Designing a minibinder against the ribosomal silencing factor RsfS

The target is RsfS, with this sequence: MESLEIAKIAAQTAHEVKADDVLILDVRDMTTVCDYFVIASAPTRIQTKDIARKMEQALEIEGVAKSRIQGRDEASWILLDYGMVVLHVFLTQEREFYDLEGRWSDAEIIFDSNTLSV

The starting design is a 93-residue helical minibinder: SKKKKRITKILKQLITVAIIVVVRAQVPSPDGDTSQDAEAIASLKKYIKEAEDILQQAKDAKIDLPEDIKMMKDLLAKMKELLKLHQEHLAAN

Predicted structure:
């Protein structure tokens, strides 16, 4: 499965389960570590865990290999590494603190849940 | 200045990259499977070098981002630890 398709499934899943401010950043021209970041947040640790679990389930259904994961227990910043796609599920205040979208402000935004048609 | 802005951007971006590199370079498998060691070693060496370079550039340019600098130094130390573990695992198997 292409890396962009993985990113879109993850982002759409996060949006469907009501994650806040879901973004896909195209980082291919800025780093060799991966192709895309998917960034989402929620106001509670329970919600961040649920978003990450739902993303994992959706990708498993599509036959995508299991991620390497960090931060699931604390749930303030959950990182799921799918190789060429890296998912970041933040507690809202942690997202503001780390400011990944600011750090990567030159990256093209491919998906933004705030600009989707209703 | 443009030079300080560039160094700041690189430092901030490399922190994100180094976190990913650390996650990928998990402690080597105890069953003797060395198939991932070469890739982890190559990646760690690359990003250790980049972290050392950007920290030196930040020092020379007197960049005032103490939390980012501390975070990068902590990540650099972790990458060096992981590099040693993967090198030892590869050599033993």
């Amino acid at each position: 499965m292409e890396s962009l398709e993985i990113a879109k499934i993850a982002a759409q899943t996060a949006h469907e389960v009501k994650a806040d401010d879901v973004l896909i950043l195209d980082v291919r021209d800025m780093t060799t570590v991966c192709d895309y970041f998917v960034i989402a947040s929620a106001p509670t640790r329970i919600q961040t865990k649920d978003i990450a679990r739902k993303m994992e389930q959706a990708l498993e259904i599509e036959g995508v290999a299991k991620s390497r994961i960090q931060g699931r227990d604390e749930a303030s910043w959950i990182l799921l590494d799918y190789g060429m796609v890296v998912l970041h599920v933040f507690l809202t205040q942690e997202r503001e603190f780390y400011d990944l979208e600011g750090r990567w402000s030159d990256a093209e935004i491919i998906f933004d849940s705030n600009t989707l048609s209703v | 200045s443009k030079k300080k802005k560039r160094i700041t951007k690189i430092l901030k971006q490399l922190i994100t990259v180094a976190i990913i590199v650390v996650v990928r370079a998990q402690v080597p498998s105890p069953d003797g499977d060395t198939s991932q060691d070469a890739e982890a070693i190559a990646s760690l060496k690359k990003y250790i070098k980049e972290a050392e370079d950007i920290l030196q550039q930040a020092k020379d340019a007197k960049i005032d981002l103490p939390e980012d600098i501390k975070m990068m130094k902590d990540l650099l130390a972790k990458m060096k630890e992981l590099l040693k573990l993967h090198q030892e695992h590869l050599a033993a198997n």

All structures and binding effects described here are predicted by computation, not measured in a laboratory.

The binder rests mainly on its first helix. There, T16, V17, I19, I20 and V23 cover a largely hydrophobic target surface that includes V33, F37, W77, L79, V86, L100 and W104. At one end, binder K9 pairs with target D106, while K12 and Q13 hydrogen-bond to target R103. At the other, binder R24 pairs with target D81. From the second helix, K46 and Y47 hydrogen-bond to target T32. From the third, D68 pairs with target R103 and M71 lies against target Y98.

Each mutant is built on the current lead, the best design so far, and compared with it.

Problem: Is K12→Q/T16→W/R24→Y, all in the first helix, a predicted upgrade over the starting design?

Solution: No, it's a large downgrade, with no reliable binding pose. The substitutions remove a lysine lying against target R103, enlarge a threonine nestled among target F37, L100 and W104, and take away the arginine that pairs with D81 and hydrogen-bonds to the backbone of V33 and G83. The blame cannot be divided among them.

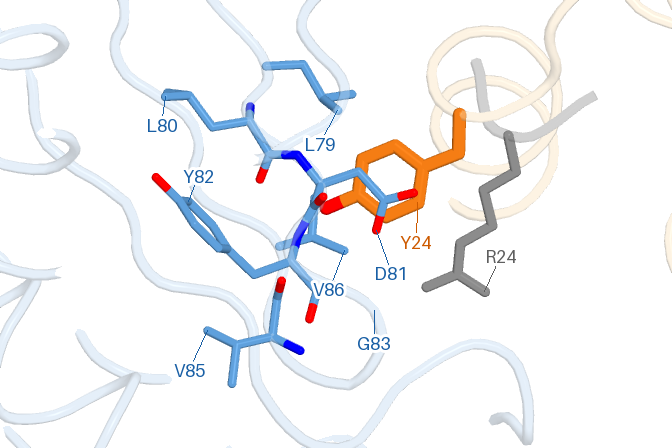
R24→Y, laid onto the earlier pose near target D81, G83 and V86, with the old side chain gray, the new one orange and target residues blue. These views use one predicted model apiece and draw its polar contacts as dashes; the text goes by what most predictions agree on, which may be fewer bonds.

Problem: Is R24→Q/K46→L/D68→A, with one substitution in each helix, predicted to be a stronger binder?

Solution: No, it's far weaker, and the model cannot place it with confidence. Glutamine lacks the charge to pair with target D81, leucine cannot hydrogen-bond to T32, and alanine cannot pair with R103. The combined loss of polar anchors is a plausible cause.

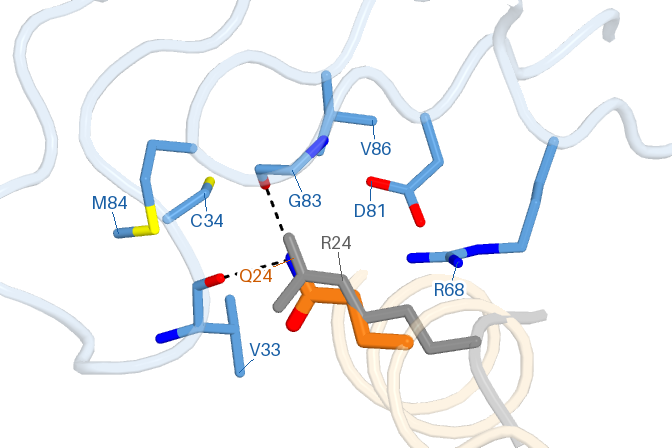
R24→Q near target V33, D81 and G83.

Problem: Quick check on K12→D/T16→W/V17→F in the first helix: predicted gain, loss or wash?

Solution: Loss. D12 turns a like-charge encounter with target R103 into a salt bridge. W16 gives up threonine's hydrogen bond to W104 but reaches further, to residues including H88 and F90, while F17 trades V33 for M30, T31 and F37. Broader contact evidently does not ensure a better fit, and the starting design stays the lead.

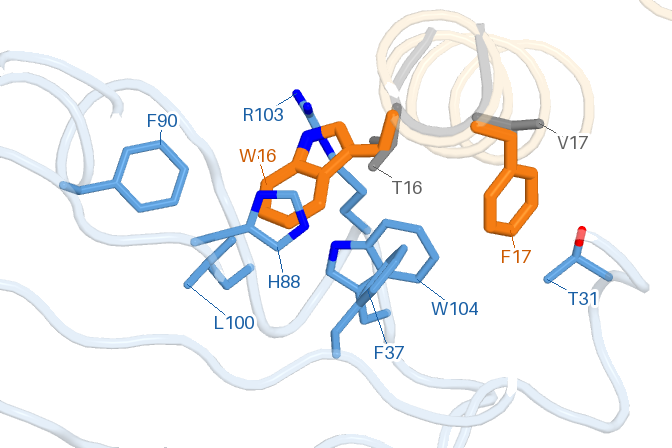
T16→W and V17→F among target T31, F37, H88, L100 and W104.

Problem: Does V27→G, in the loop after the first helix, upgrade predicted binding?

Solution: Yes, it's an upgrade, and it becomes the current lead. The valine has no lasting target contact, and the glycine only grazes target R68. Next door, however, binder Q26 gains a backbone hydrogen bond to R68, while R24 loses its packing against D81. Glycine's flexibility may let the loop settle more comfortably.

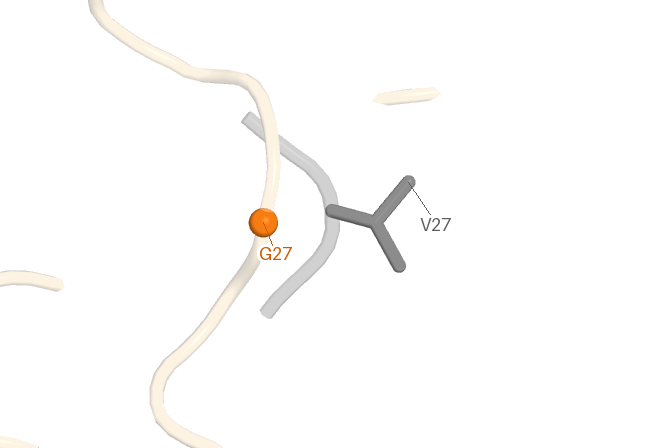
V27→G, with no target residue close enough to be drawn.

Problem: Is the E67→Y mutant, in the third helix, expected to bind more strongly?

Solution: Yes, far more strongly, and it is carried forward. The glutamate hardly reaches target F97, whereas the tyrosine packs against it. An aromatic ring probably suits this greasy neighbor much better than a carboxylate, which prefers water.

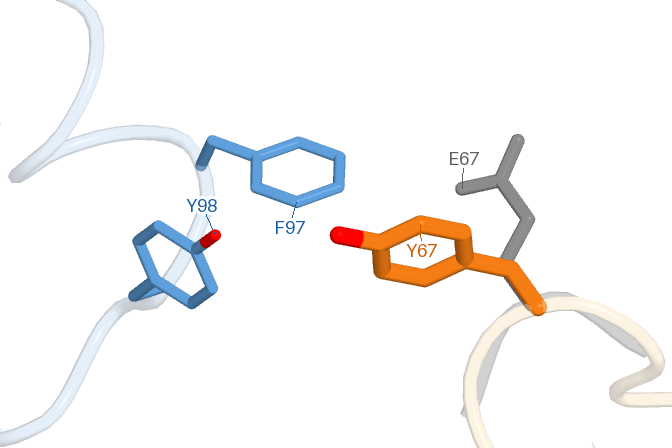
E67→Y beside target F97 and Y98.

Problem: Is I20→M, in the first helix, a predicted gain, loss or wash?

Solution: A large loss, leaving no trustworthy pose. Isoleucine sits against target V33, F37 and V86. Methionine is also hydrophobic, but it is longer, unbranched and more flexible, which suggests that shape matters here.

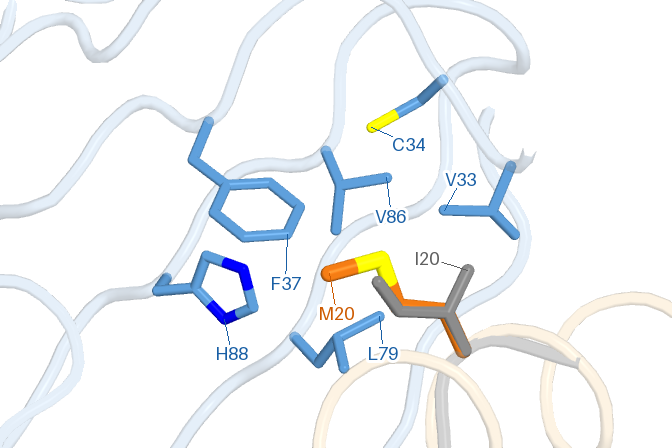
I20→M, laid onto the earlier pose among target V33, F37 and V86.

Problem: Is T16→V a predicted upgrade over the current lead?

Solution: No, it's a steep downgrade. In this lead, the threonine packs against target F37, L100 and W104 and hydrogen-bonds to R103. Valine keeps only F37 and L100, and binder Q26 also loses its bond to target R68. Since valine is nearly threonine's shape, the missing hydroxyl is the likely cause.

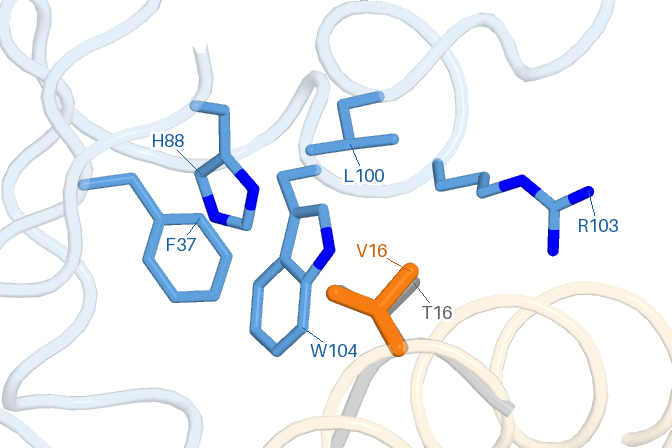
T16→V near target F37, L100, R103 and W104.

Problem: Is the I20→V mutant a stronger binder in the model?

Solution: No, it's much weaker. One carbon shorter, valine still meets target V33 and V86 but no longer packs against F37, probably leaving a gap in the hydrophobic center.

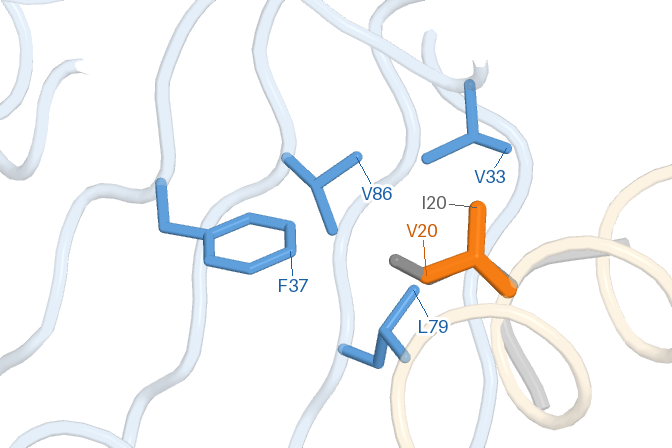
I20→V among target V33, F37, L79 and V86.

Problem: What is predicted for T16→Y/Y47→W/M71→L, spread over the three helices: gain, loss or wash?

Solution: A heavy loss, with no dependable pose. Tyrosine puts a bulky ring in threonine's place, tryptophan removes the hydroxyl of a residue bonded to target T32, and leucine reshapes the contact with target Y98. Any of these could contribute.

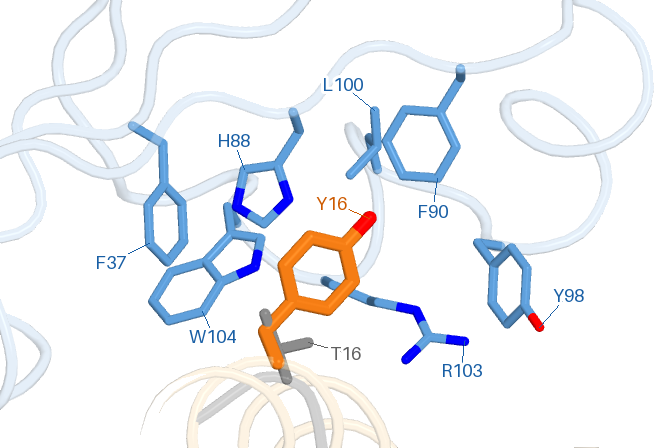
T16→Y near target F37, Y98, L100 and W104.

Problem: Is T16→F an upgrade for predicted binding?

Solution: No, it's a downgrade. Phenylalanine keeps target L100 and packs against W77, Y98 and R103, but gives up F37, W104 and the hydrogen bond. Its new packing may partly compensate, since it fares less badly than valine. The site appears to prefer a small side chain with a hydroxyl.

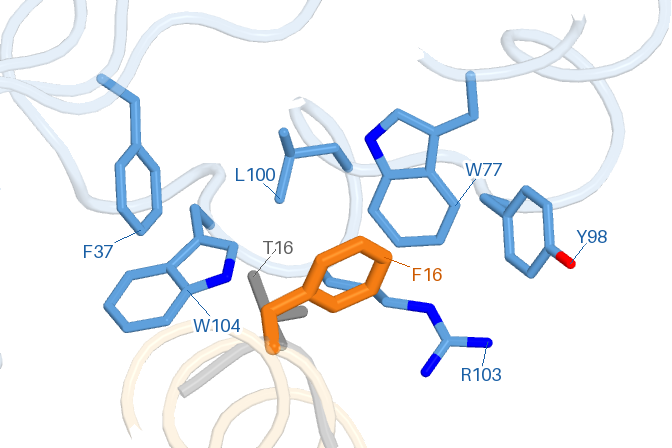
T16→F among target F37, W77, Y98, L100 and R103.

Problem: Is the loop mutant Q26→W predicted to bind more tightly?

Solution: No, it's far weaker. The backbone hydrogen bond to target R68 disappears, and the tryptophan finds no stable contact in return. Its bulk may disturb the loop, though the contacts alone do not explain so large a drop.

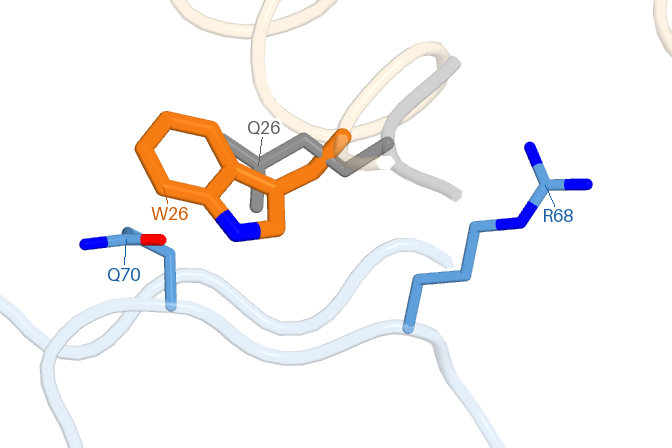
Q26→W near target R68 and Q70.

Problem: Quick check on I20→L: computed gain, loss or wash?

Solution: A large loss. Leucine has isoleucine's atoms but branches one carbon further out, and like valine it keeps target V33 and V86 while losing F37. Binder Y67 gains a hydrogen bond to target Y98, and Q26 loses its bond to R68. Together, the substitutions at position 20 suggest a pocket fitted closely to isoleucine.

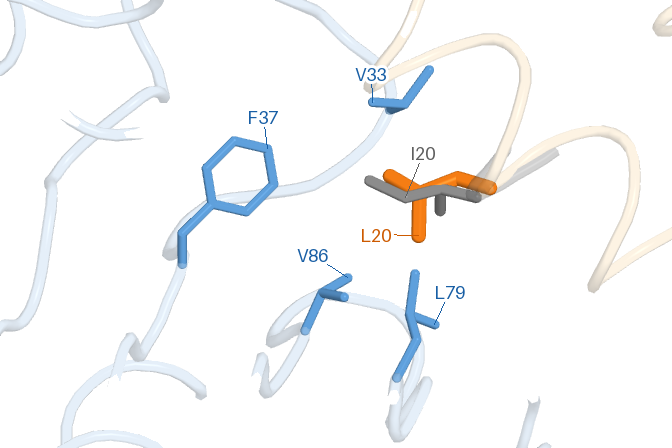
I20→L among target V33, F37, L79 and V86.

Problem: Is G27→W/Q36→E/L75→V, in the loop, second helix and third helix respectively, a predicted upgrade?

Solution: Yes, it's an upgrade, and all three substitutions enter the lead. E36 forms a salt bridge with target R68, where glutamine had no regular contact. Neither W27 nor V75 holds a contact with the target, and Q26 loses its backbone bond to R68, so that bond seems dispensable. The charge pair is the most visible explanation, but no mutant isolates it.

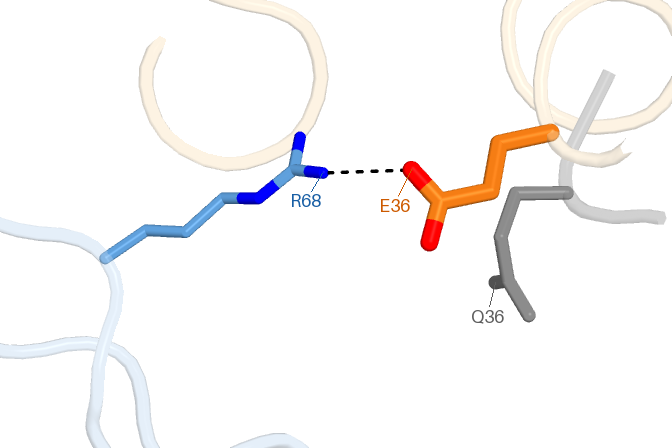
Q36→E beside target R68.

Problem: Is K9→E/I15→M/R24→L, all in the first helix, expected to be a stronger binder?

Solution: No, it's much weaker, and no convincing pose emerges. E9 puts a negative charge where lysine paired with target D106, and M15 alters a residue resting on Y98. L24 can replace neither arginine's salt bridge to D81 nor its side-chain hydrogen bonds. Every mutant lacking R24 has lost its pose, although each carries other substitutions too.

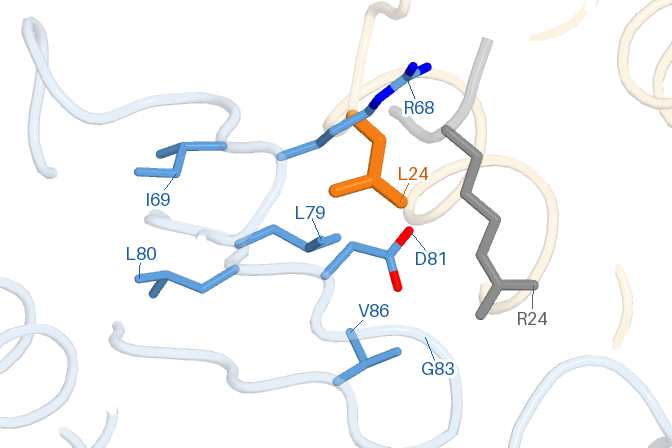
R24→L, laid onto the earlier pose near target R68, D81 and G83.

Problem: Does I19→Y, in the first helix, come out as a predicted gain, loss or wash?

Solution: A large loss. Both side chains pack against target W77, and binder Q26 even regains its bond to R68. But binder T16 loses the hydrogen bonds it makes to target Y98 in this lead. The larger ring may disrupt that neighboring fit.

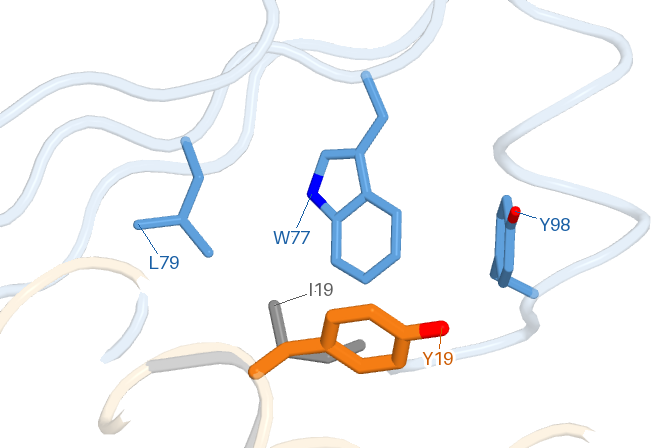
I19→Y near target W77, L79 and Y98.

Problem: Is Q26→E a predicted upgrade over the current lead?

Solution: No, it's a sideways move, and the lead is unchanged. The glutamine now only brushes target R68, I69 and Q70, and the similarly sized glutamate makes no persistent contact, so little seems to be at stake.

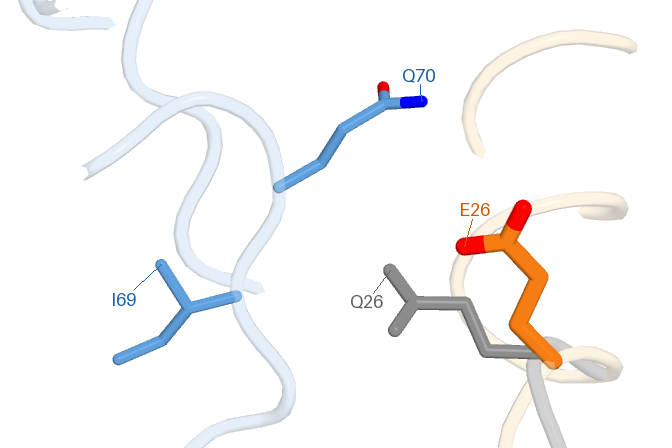
Q26→E near target I69 and Q70.

The best design differs from the start by V27→W/Q36→E/E67→Y/L75→V. It is predicted to bind far better, and its interface is modelled with confidence.

Its sequence is: SKKKKRITKILKQLITVAIIVVVRAQWPSPDGDTSEDAEAIASLKKYIKEAEDILQQAKDAKIDLPYDIKMMKDVLAKMKELLKLHQEHLAAN

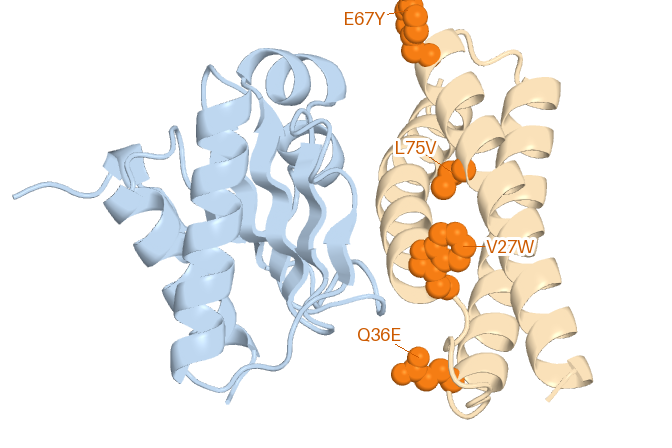
The whole final complex, with the target pale blue, the binder pale orange and side chains that differ from the start as orange spheres.

The predictions favor a first helix that fits RsfS closely with modest side chains: isoleucine at 20 against target V33, F37 and V86, isoleucine at 19 against W77, and threonine at 16, packing among F37, L100 and W104 while offering a hydroxyl. Binder I15, V17 and V23 complete this surface. On the third helix, an aromatic residue at 67 against target F97 gives the largest predicted gain from a single substitution.

Around this center, the favored design matches charges: binder R24 with target D81, K9 with D106, E36 with R68 and D68 with R103. These pairs are tested only alongside other substitutions, so their individual worth is less certain. The predictions argue against aromatic rings at 16 or 19, tryptophan at 26, losing the hydroxyl at 16, replacing I20 even with a close relative, and combinations that give up R24.